# Fitting a minibinder to a PknH-like extracellular domain

A site built from both loops and helices poses a mixed chemical problem. On this PknH-like extracellular domain-containing protein from Mycobacteriaceae, aromatic and aliphatic side chains lay among charged groups and exposed backbone. A binder had to cover nonpolar surface while compensating any polar groups it shut away from water.

Target sequence: MPSADAKGLLLGLPELGEVLGDTDLKEIQSYAEPQLMAGKIDPYNCRYRAIASSSGVSLGSPAIAGNVSRGVGGQSATQAVAVFDKPEQVAEALKTIKHQWGLCPDGDIFFIEAGSENLRWVPYPISDEGGRLGTTIKRDGLPRNCHHVAVGKANAVVETTVCGDGDGAPRANTIADRILAKIPG

Starting minibinder, 69 residues: MRELKLTDAQIRFLAAEFDMWYESEAPDEDPYDRELHKEFIVDLEGLDSASVTPEVVERVIKAYKELKQ

All structures and binding outcomes described here came from computation, and none was measured. Substitutions always refer to the binder, and each variant was made from, and compared with, the best design so far.

## The binder's loops and two contact helices

With Arg2 to Tyr and Gly46 to Thr, the modelled interface deteriorated. Both sat in loops, where Arg2 had grazed the target's Glu92 and the Gly46 backbone had hydrogen-bonded to the target's His99. The variant could not be placed reliably, so its contacts offered no explanation.

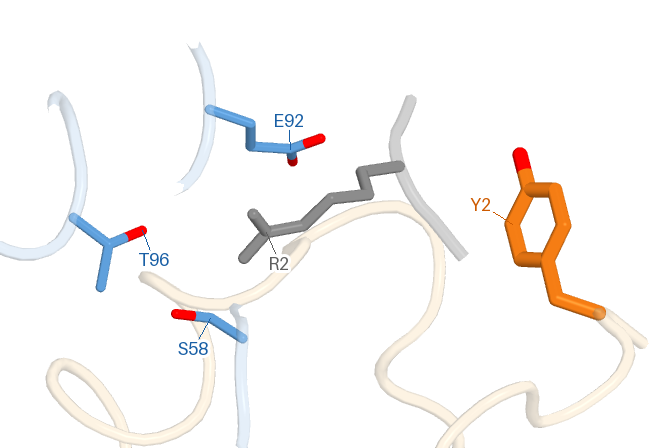
Arg2 to Tyr, overlaid on the earlier pose, with the old side chain in gray, the new in orange and target Ser58, Glu92 and Thr96 in blue. In every panel, a dashed line is a polar contact in that particular model; the discussion ignores those that don't recur across predictions.

Phe13 to Trp in helix 1 and Leu44 to Ile in helix 2 improved the modelled interface. Phe13 had lain against target Pro34, Gln35, Leu36, Ser55 and Val57. In a shifted pose, Trp13 covered target Pro34, Gly56 and Leu59 and hydrogen-bonded to the Pro34 backbone. Its indole offered a donor that phenylalanine lacked, which plausibly suited these loops. Ile44 kept leucine's contact with target Tyr48, reached Leu103, and bonded through its backbone to Tyr48 and Gln100. Both substitutions were carried forward, though neither could be credited alone.

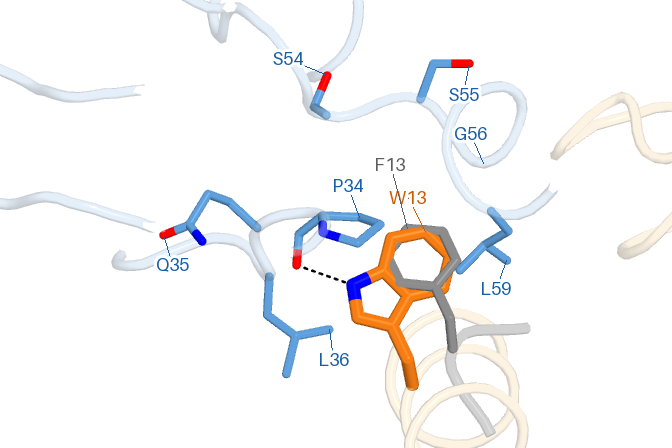
Phe13 to Trp, with target residues including Pro34, Gln35, Gly56 and Leu59.

After Met20 to Ile, Pro27 to Thr and Leu36 to Asp, the modelled interface deteriorated sharply. Met20, in helix 1, had rested on the target's Tyr44, while the other two had no lasting target contact. No dependable pose emerged. A new charge in helix 2 or the loss of a loop proline may have disturbed the binder's own fold.

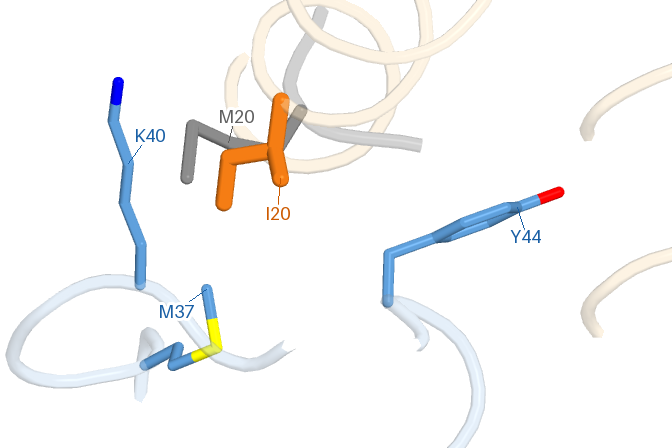
Met20 to Ile, with target Met37, Lys40 and Tyr44.

The modelled interface deteriorated with Gln10 to Leu, Ile44 to Asn and Leu47 to Thr. Position 10 moved from target Leu59 to Ser58. Asn44 hydrogen-bonded to target Arg47 and Tyr48 but gave up Leu103, and Thr47 lost the loop leucine's hold on target Gly56 and Leu59. The new polar contacts apparently did not repay the lost nonpolar packing.

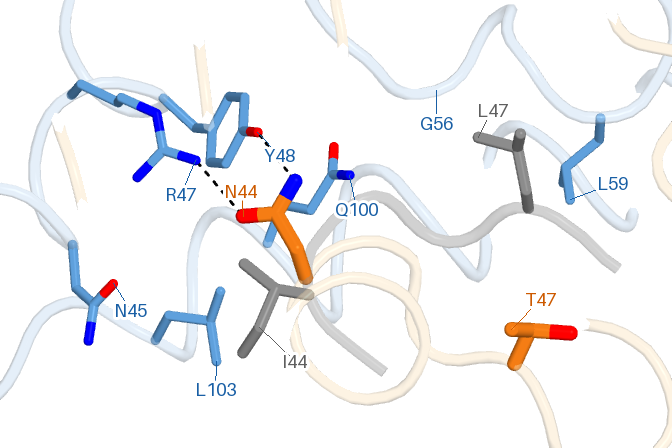
Ile44 to Asn and Leu47 to Thr, with target Arg47, Tyr48, Leu59 and Leu103.

## Helix 1 and the target's Tyr44

Leu4 to Val, Glu17 to Leu and Glu25 to Tyr made the modelled interface deteriorate greatly. Leu4 had only brushed target Gly60, but Glu17 had formed a salt bridge with target Arg47 and a hydrogen bond with Tyr44. Glu25 had bonded to the target backbone at Tyr44 and Asn45. Removing both carboxylates may explain why no credible pose remained.

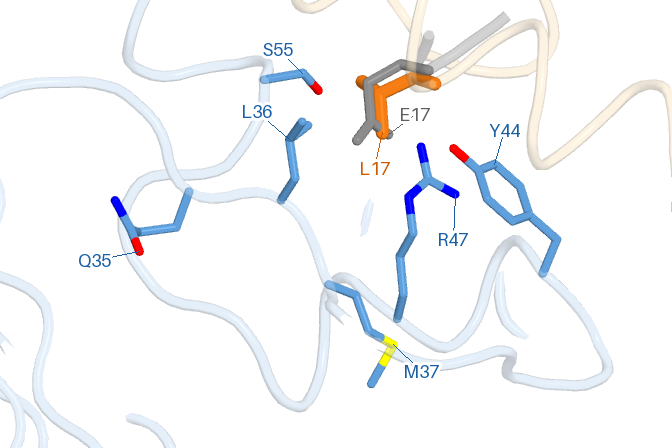
Glu17 to Leu, with target Leu36, Tyr44 and Arg47.

A variant combining Ala16 to Leu, Glu25 to Tyr and Phe40 to Gln showed a large deterioration of the modelled interface, and its placement was uncertain. Ala16 had sat against target Leu36, where leucine might have been crowded, and the Glu25 carboxylate was again removed. Phe40, in helix 2, had scarcely reached target Arg47 but could have supported the fold.

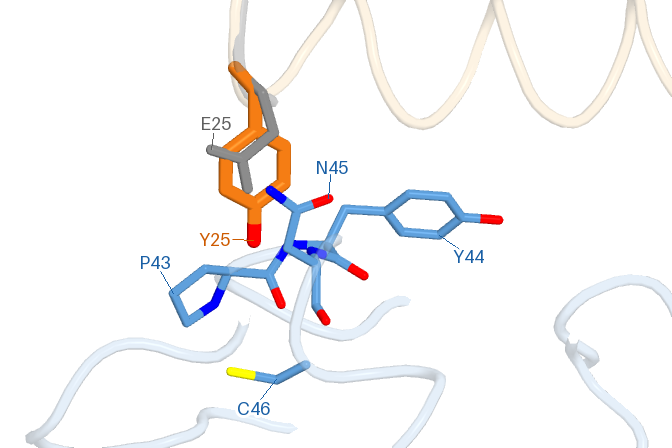
Glu25 to Tyr, overlaid on the earlier pose, with target Pro43, Tyr44, Asn45 and Cys46.

When Leu6 to Tyr was paired with Glu25 to Lys, the modelled interface deteriorated. Tyr6 lost leucine's faint contact with target Leu59, and Lys25, unable to accept hydrogen bonds through its charged amine, left target Tyr44 and Asn45. The pose shifted, and the binder's Leu14 also came off target Leu59.

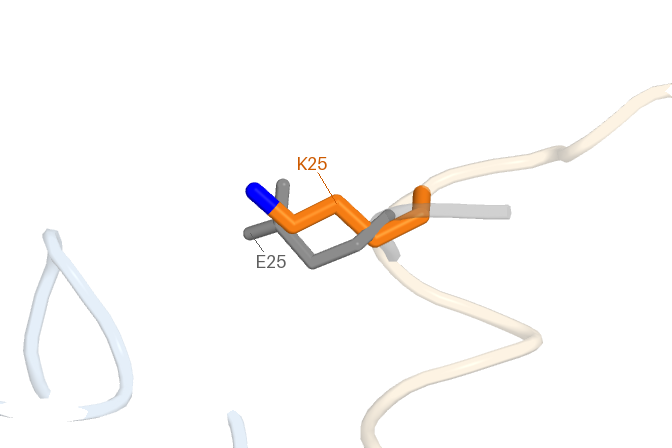
Glu25 to Lys, with the old binder overlaid on the new pose and no target residue near enough to draw.

The modelled interface deteriorated severely under Leu4 to Phe, Met20 to Arg and Leu47 to Phe. These placed a charge where methionine had met target Tyr44, and rigid rings where leucines had approached the target loop from Gly56 to Gly60. Either could have been unfavorable, but without a trustworthy pose the cause stayed open.

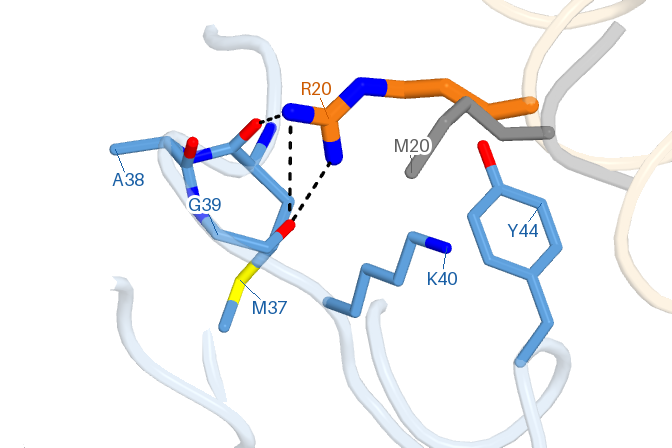
Met20 to Arg, with target Met37, Lys40 and Tyr44.

## Binder position 44 and the target's Tyr48

Trp13 to Thr together with Ile44 to Gln caused the modelled interface to deteriorate steeply, leaving no reliable pose. Threonine was probably too small to span target Pro34, Gly56 and Leu59 as the indole had. Glutamine put a polar amide where isoleucine had met target Tyr48 and Leu103.

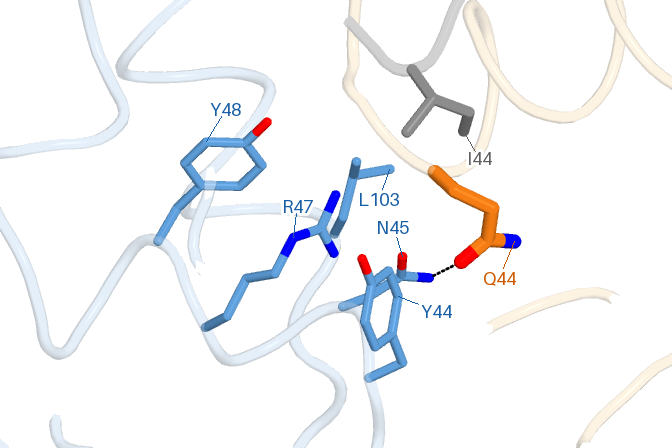
Ile44 to Gln, with target Arg47, Tyr48 and Leu103.

With Ile44 to Leu and Leu47 to Asp, the modelled interface deteriorated. In a shifted pose, Leu44 lay against target Tyr48 and Gln100 but no longer Leu103, and Asp47 abandoned target Gly56 and Leu59. A short, charged side chain seemed a poor partner for that nonpolar patch, although its effect was not isolated.

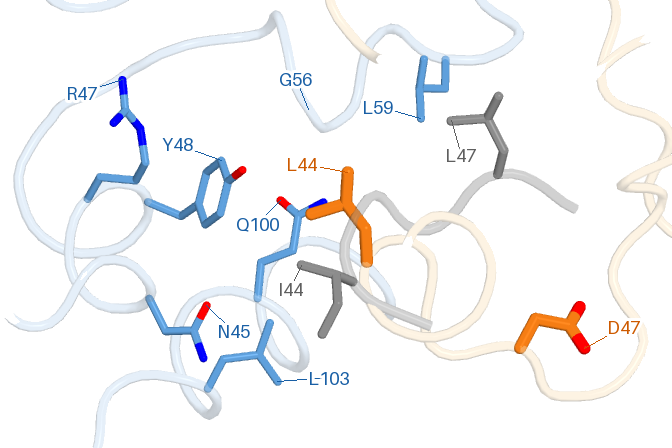
Ile44 to Leu and Leu47 to Asp, with target Tyr48, Leu59, Gln100 and Leu103.

## The surface around the target's Leu36, Tyr44 and Arg47

Gln10 to Met, Ser24 to Trp and Phe40 to Met led the modelled interface to deteriorate. In helix 1, Trp24 leaned on target Asp42 and Tyr44 without serine's hydrogen bond to the Tyr44 backbone. Met10 traded target Leu59 for Pro34, Ser58 and Ser61, and Met40 made no lasting contact. The binder's Trp13 and Leu14 also left target Leu59 as the pose moved, which may have outweighed the new packing.

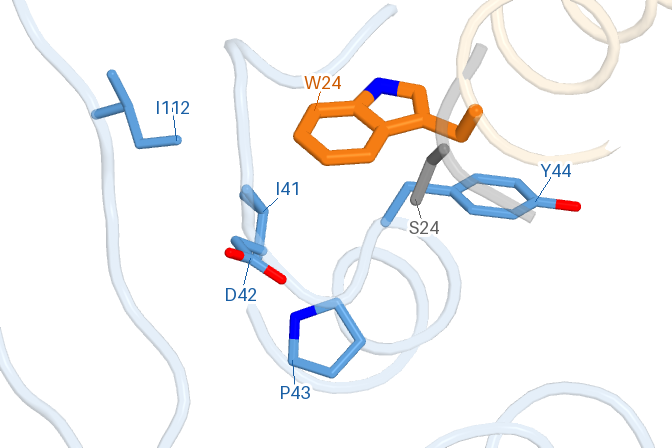
Ser24 to Trp, with target Asp42, Pro43 and Tyr44.

The modelled interface improved with Met20 to Ile, Ser24 to Ala and Glu45 to Met. Branched Ile20 reached target Leu36 and Arg47 as well as Tyr44, while Ala24 stayed against that tyrosine without a hydrogen bond. In helix 2, Met45 gave up glutamate's salt bridge to target Arg47 and hydrogen bonds to Tyr48 and Gly56, but still lay on Tyr48 and bonded through its backbone to Gln100.

The pose shifted, bringing binder Leu6 onto target Leu59 and binder Ala9 onto target Glu33. Burying polar groups costs hydration, so nonpolar packing may have been the better bargain here. All three substitutions were kept, including Ile20, which had earlier fared badly in different company.

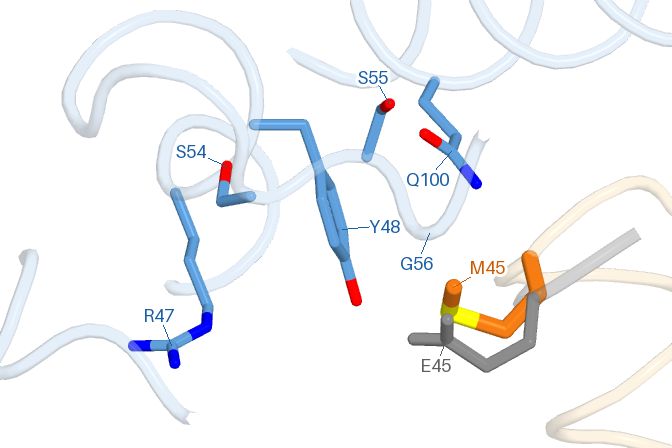
Glu45 to Met, with target Arg47, Tyr48, Gly56 and Gln100.

Arg2 to Lys, Ala16 to Glu and Ala24 to Ser left the modelled interface essentially unchanged. Position 2 still had no lasting contact, position 16 still met target Leu36, and position 24 still met target Tyr44. These positions appeared to tolerate polar side chains, but the variant was not adopted.

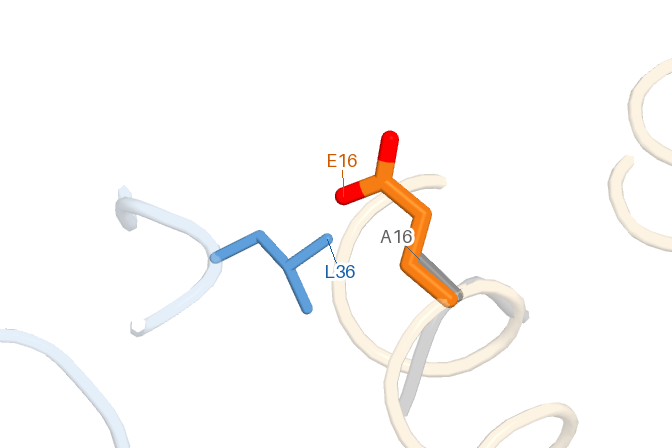
Ala16 to Glu, with target Leu36.

## The end of helix 2

Following Met45 to Glu and Gly46 to Gln, the modelled interface deteriorated markedly. Met45 had covered target Tyr48, and Gly46 had skimmed target Thr96 and His99; the variant had no dependable pose. Since earlier designs had accommodated Glu45, suspicion fell on losing glycine, which permits unusual backbone angles, though the pairing left this unproven.

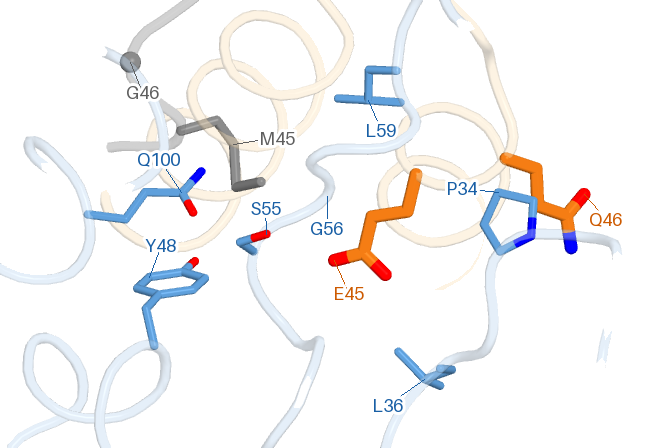
Met45 to Glu and Gly46 to Gln, overlaid on the earlier pose, with target Tyr48, Gly56, Leu59 and Gln100.

Asp43 to Gln with Met45 to Leu made the modelled interface deteriorate. Gln43 kept its backbone bond to target His99 and added a hydrogen bond to target Asn45. Leu45 met target Leu59 instead of Tyr48, while the binder's Trp13 moved onto target Tyr48 and lost packing with Gln35, Gly56 and Leu59. That rearrangement may have been the cost.

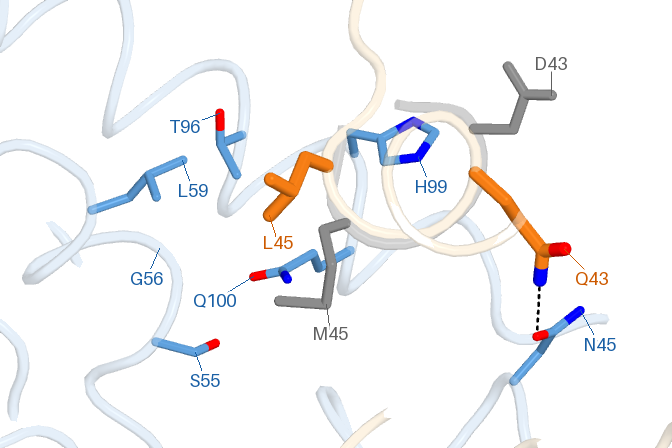
Met45 to Leu and Asp43 to Gln, with target Asn45, Leu59, His99 and Gln100.

## The target loops around Pro34 and Leu59

With Gln10 to Asp and Ala16 to Gly, both in helix 1, the modelled interface improved. Gln10 had touched target Pro34 and Leu59 and bonded to the backbone of Ser58 and Ser61. The shorter Asp10 kept target Leu59 and bonded to the Gly60 backbone, a natural partner for a carboxylate. Gly16 withdrew almost entirely from target Leu36. Binder Arg12 gained a salt bridge to target Glu33 and binder Trp13 reached target Ser55, suggesting a better seated helix. Both substitutions were carried forward.

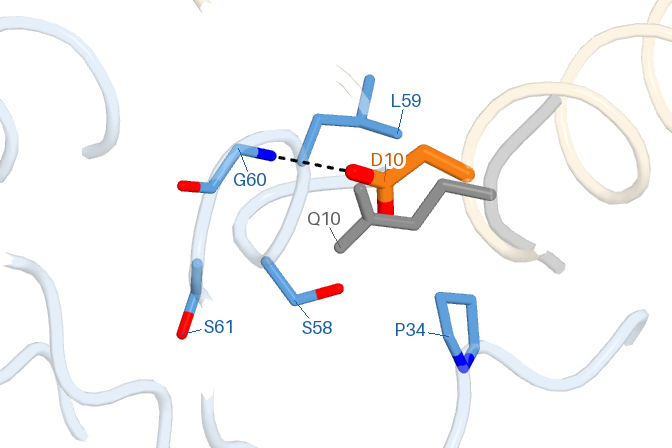
Gln10 to Asp, with target Pro34, Ser58, Leu59, Gly60 and Ser61.

The modelled interface deteriorated greatly with Arg2 to His, Gly46 to Tyr and Leu47 to Phe. Position 2 remained uninvolved, Tyr46 spread over target Lys95, Thr96 and His99, and Phe47 kept leucine's contact with target Leu59. However, binder Ile44 lost its backbone bond to target His99, and binder Trp13 left target Ser55. The added bulk may have strained the loop, though the contacts did not fully explain so large a decline.

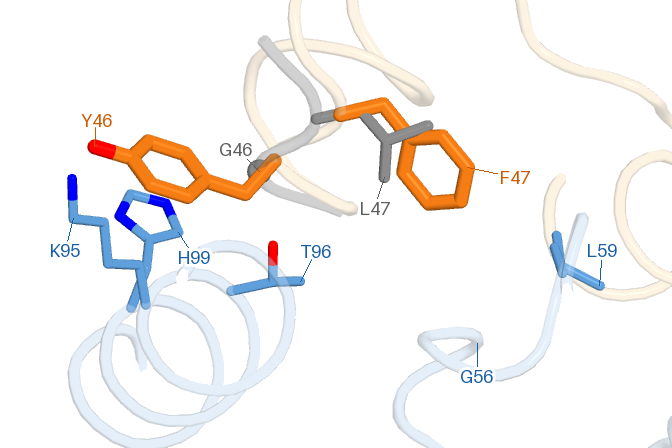
Gly46 to Tyr and Leu47 to Phe, with target Leu59, Lys95, Thr96 and His99.

Asp10 to Gln, Trp13 to Phe and Gly16 to Ser brought a large deterioration of the modelled interface. Phe13 retained target Pro34, Gln35 and Leu59 but lost Leu36, Ser55, Gly56 and tryptophan's hydrogen bond to the Gln35 backbone. Gln10 bonded to the target backbone at Ser61 instead of Gly60, Ser16 merely grazed target Leu36, and the binder's Arg12 salt bridge disappeared. The smaller ring was a likely contributor.

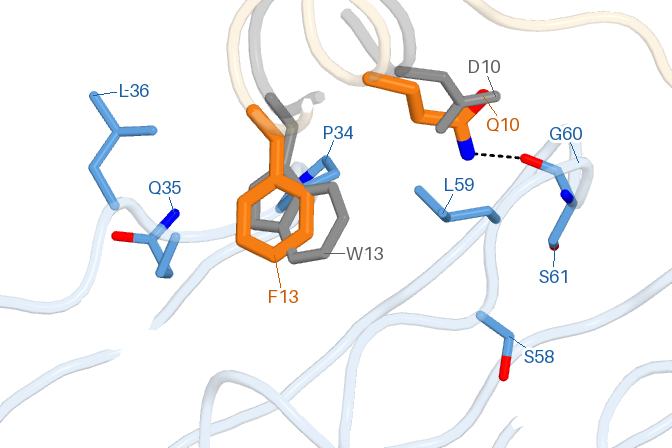
Trp13 to Phe and Asp10 to Gln, with target Pro34, Gln35, Leu36, Leu59 and Ser61.

## The whole interface

The best design overall carried Gln10 to Asp, Phe13 to Trp, Ala16 to Gly, Met20 to Ile, Ser24 to Ala, Leu44 to Ile and Glu45 to Met. Its modelled interface was greatly improved over the start and was predicted with confidence.

Final sequence: MRELKLTDADIRWLAGEFDIWYEAEAPDEDPYDRELHKEFIVDIMGLDSASVTPEVVERVIKAYKELKQ

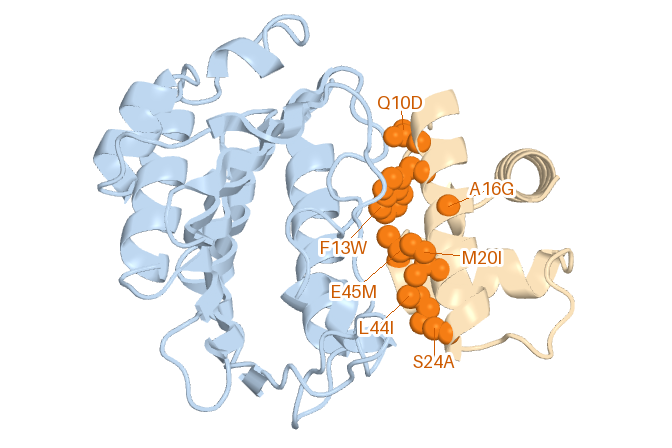
The final complex, with the target in pale blue, the binder in pale orange and side chains that differ from the start as orange spheres.

The predictions favored a large aromatic with a hydrogen-bond donor at binder position 13, where tryptophan bridged the target's loops. They favored aliphatic side chains around it: Ile20 against target Leu36 and Tyr44, Ile44 and Met45 against target Tyr48, and Leu6, Leu14 and Leu47 against target Leu59. Binder Trp21, Ala24 and Glu25 completed the cover of target Tyr44. The favored polar links joined binder Asp10, Arg12 and Glu17 to the target's Gly60 backbone, Glu33 and Arg47, respectively, and the backbone of binder residues 43 to 45 to target His99 and Gln100.

The predictions disfavored variants that shrank binder Trp13, made position 44 polar, put polar or aromatic residues at 47, enlarged Gly46, or replaced Glu17 or Glu25. Because substitutions always came in groups, these preferences were inferences from combinations. Overall, the models favored closely fitted nonpolar packing with well-placed polar links over simply adding bulk or hydrogen bonds.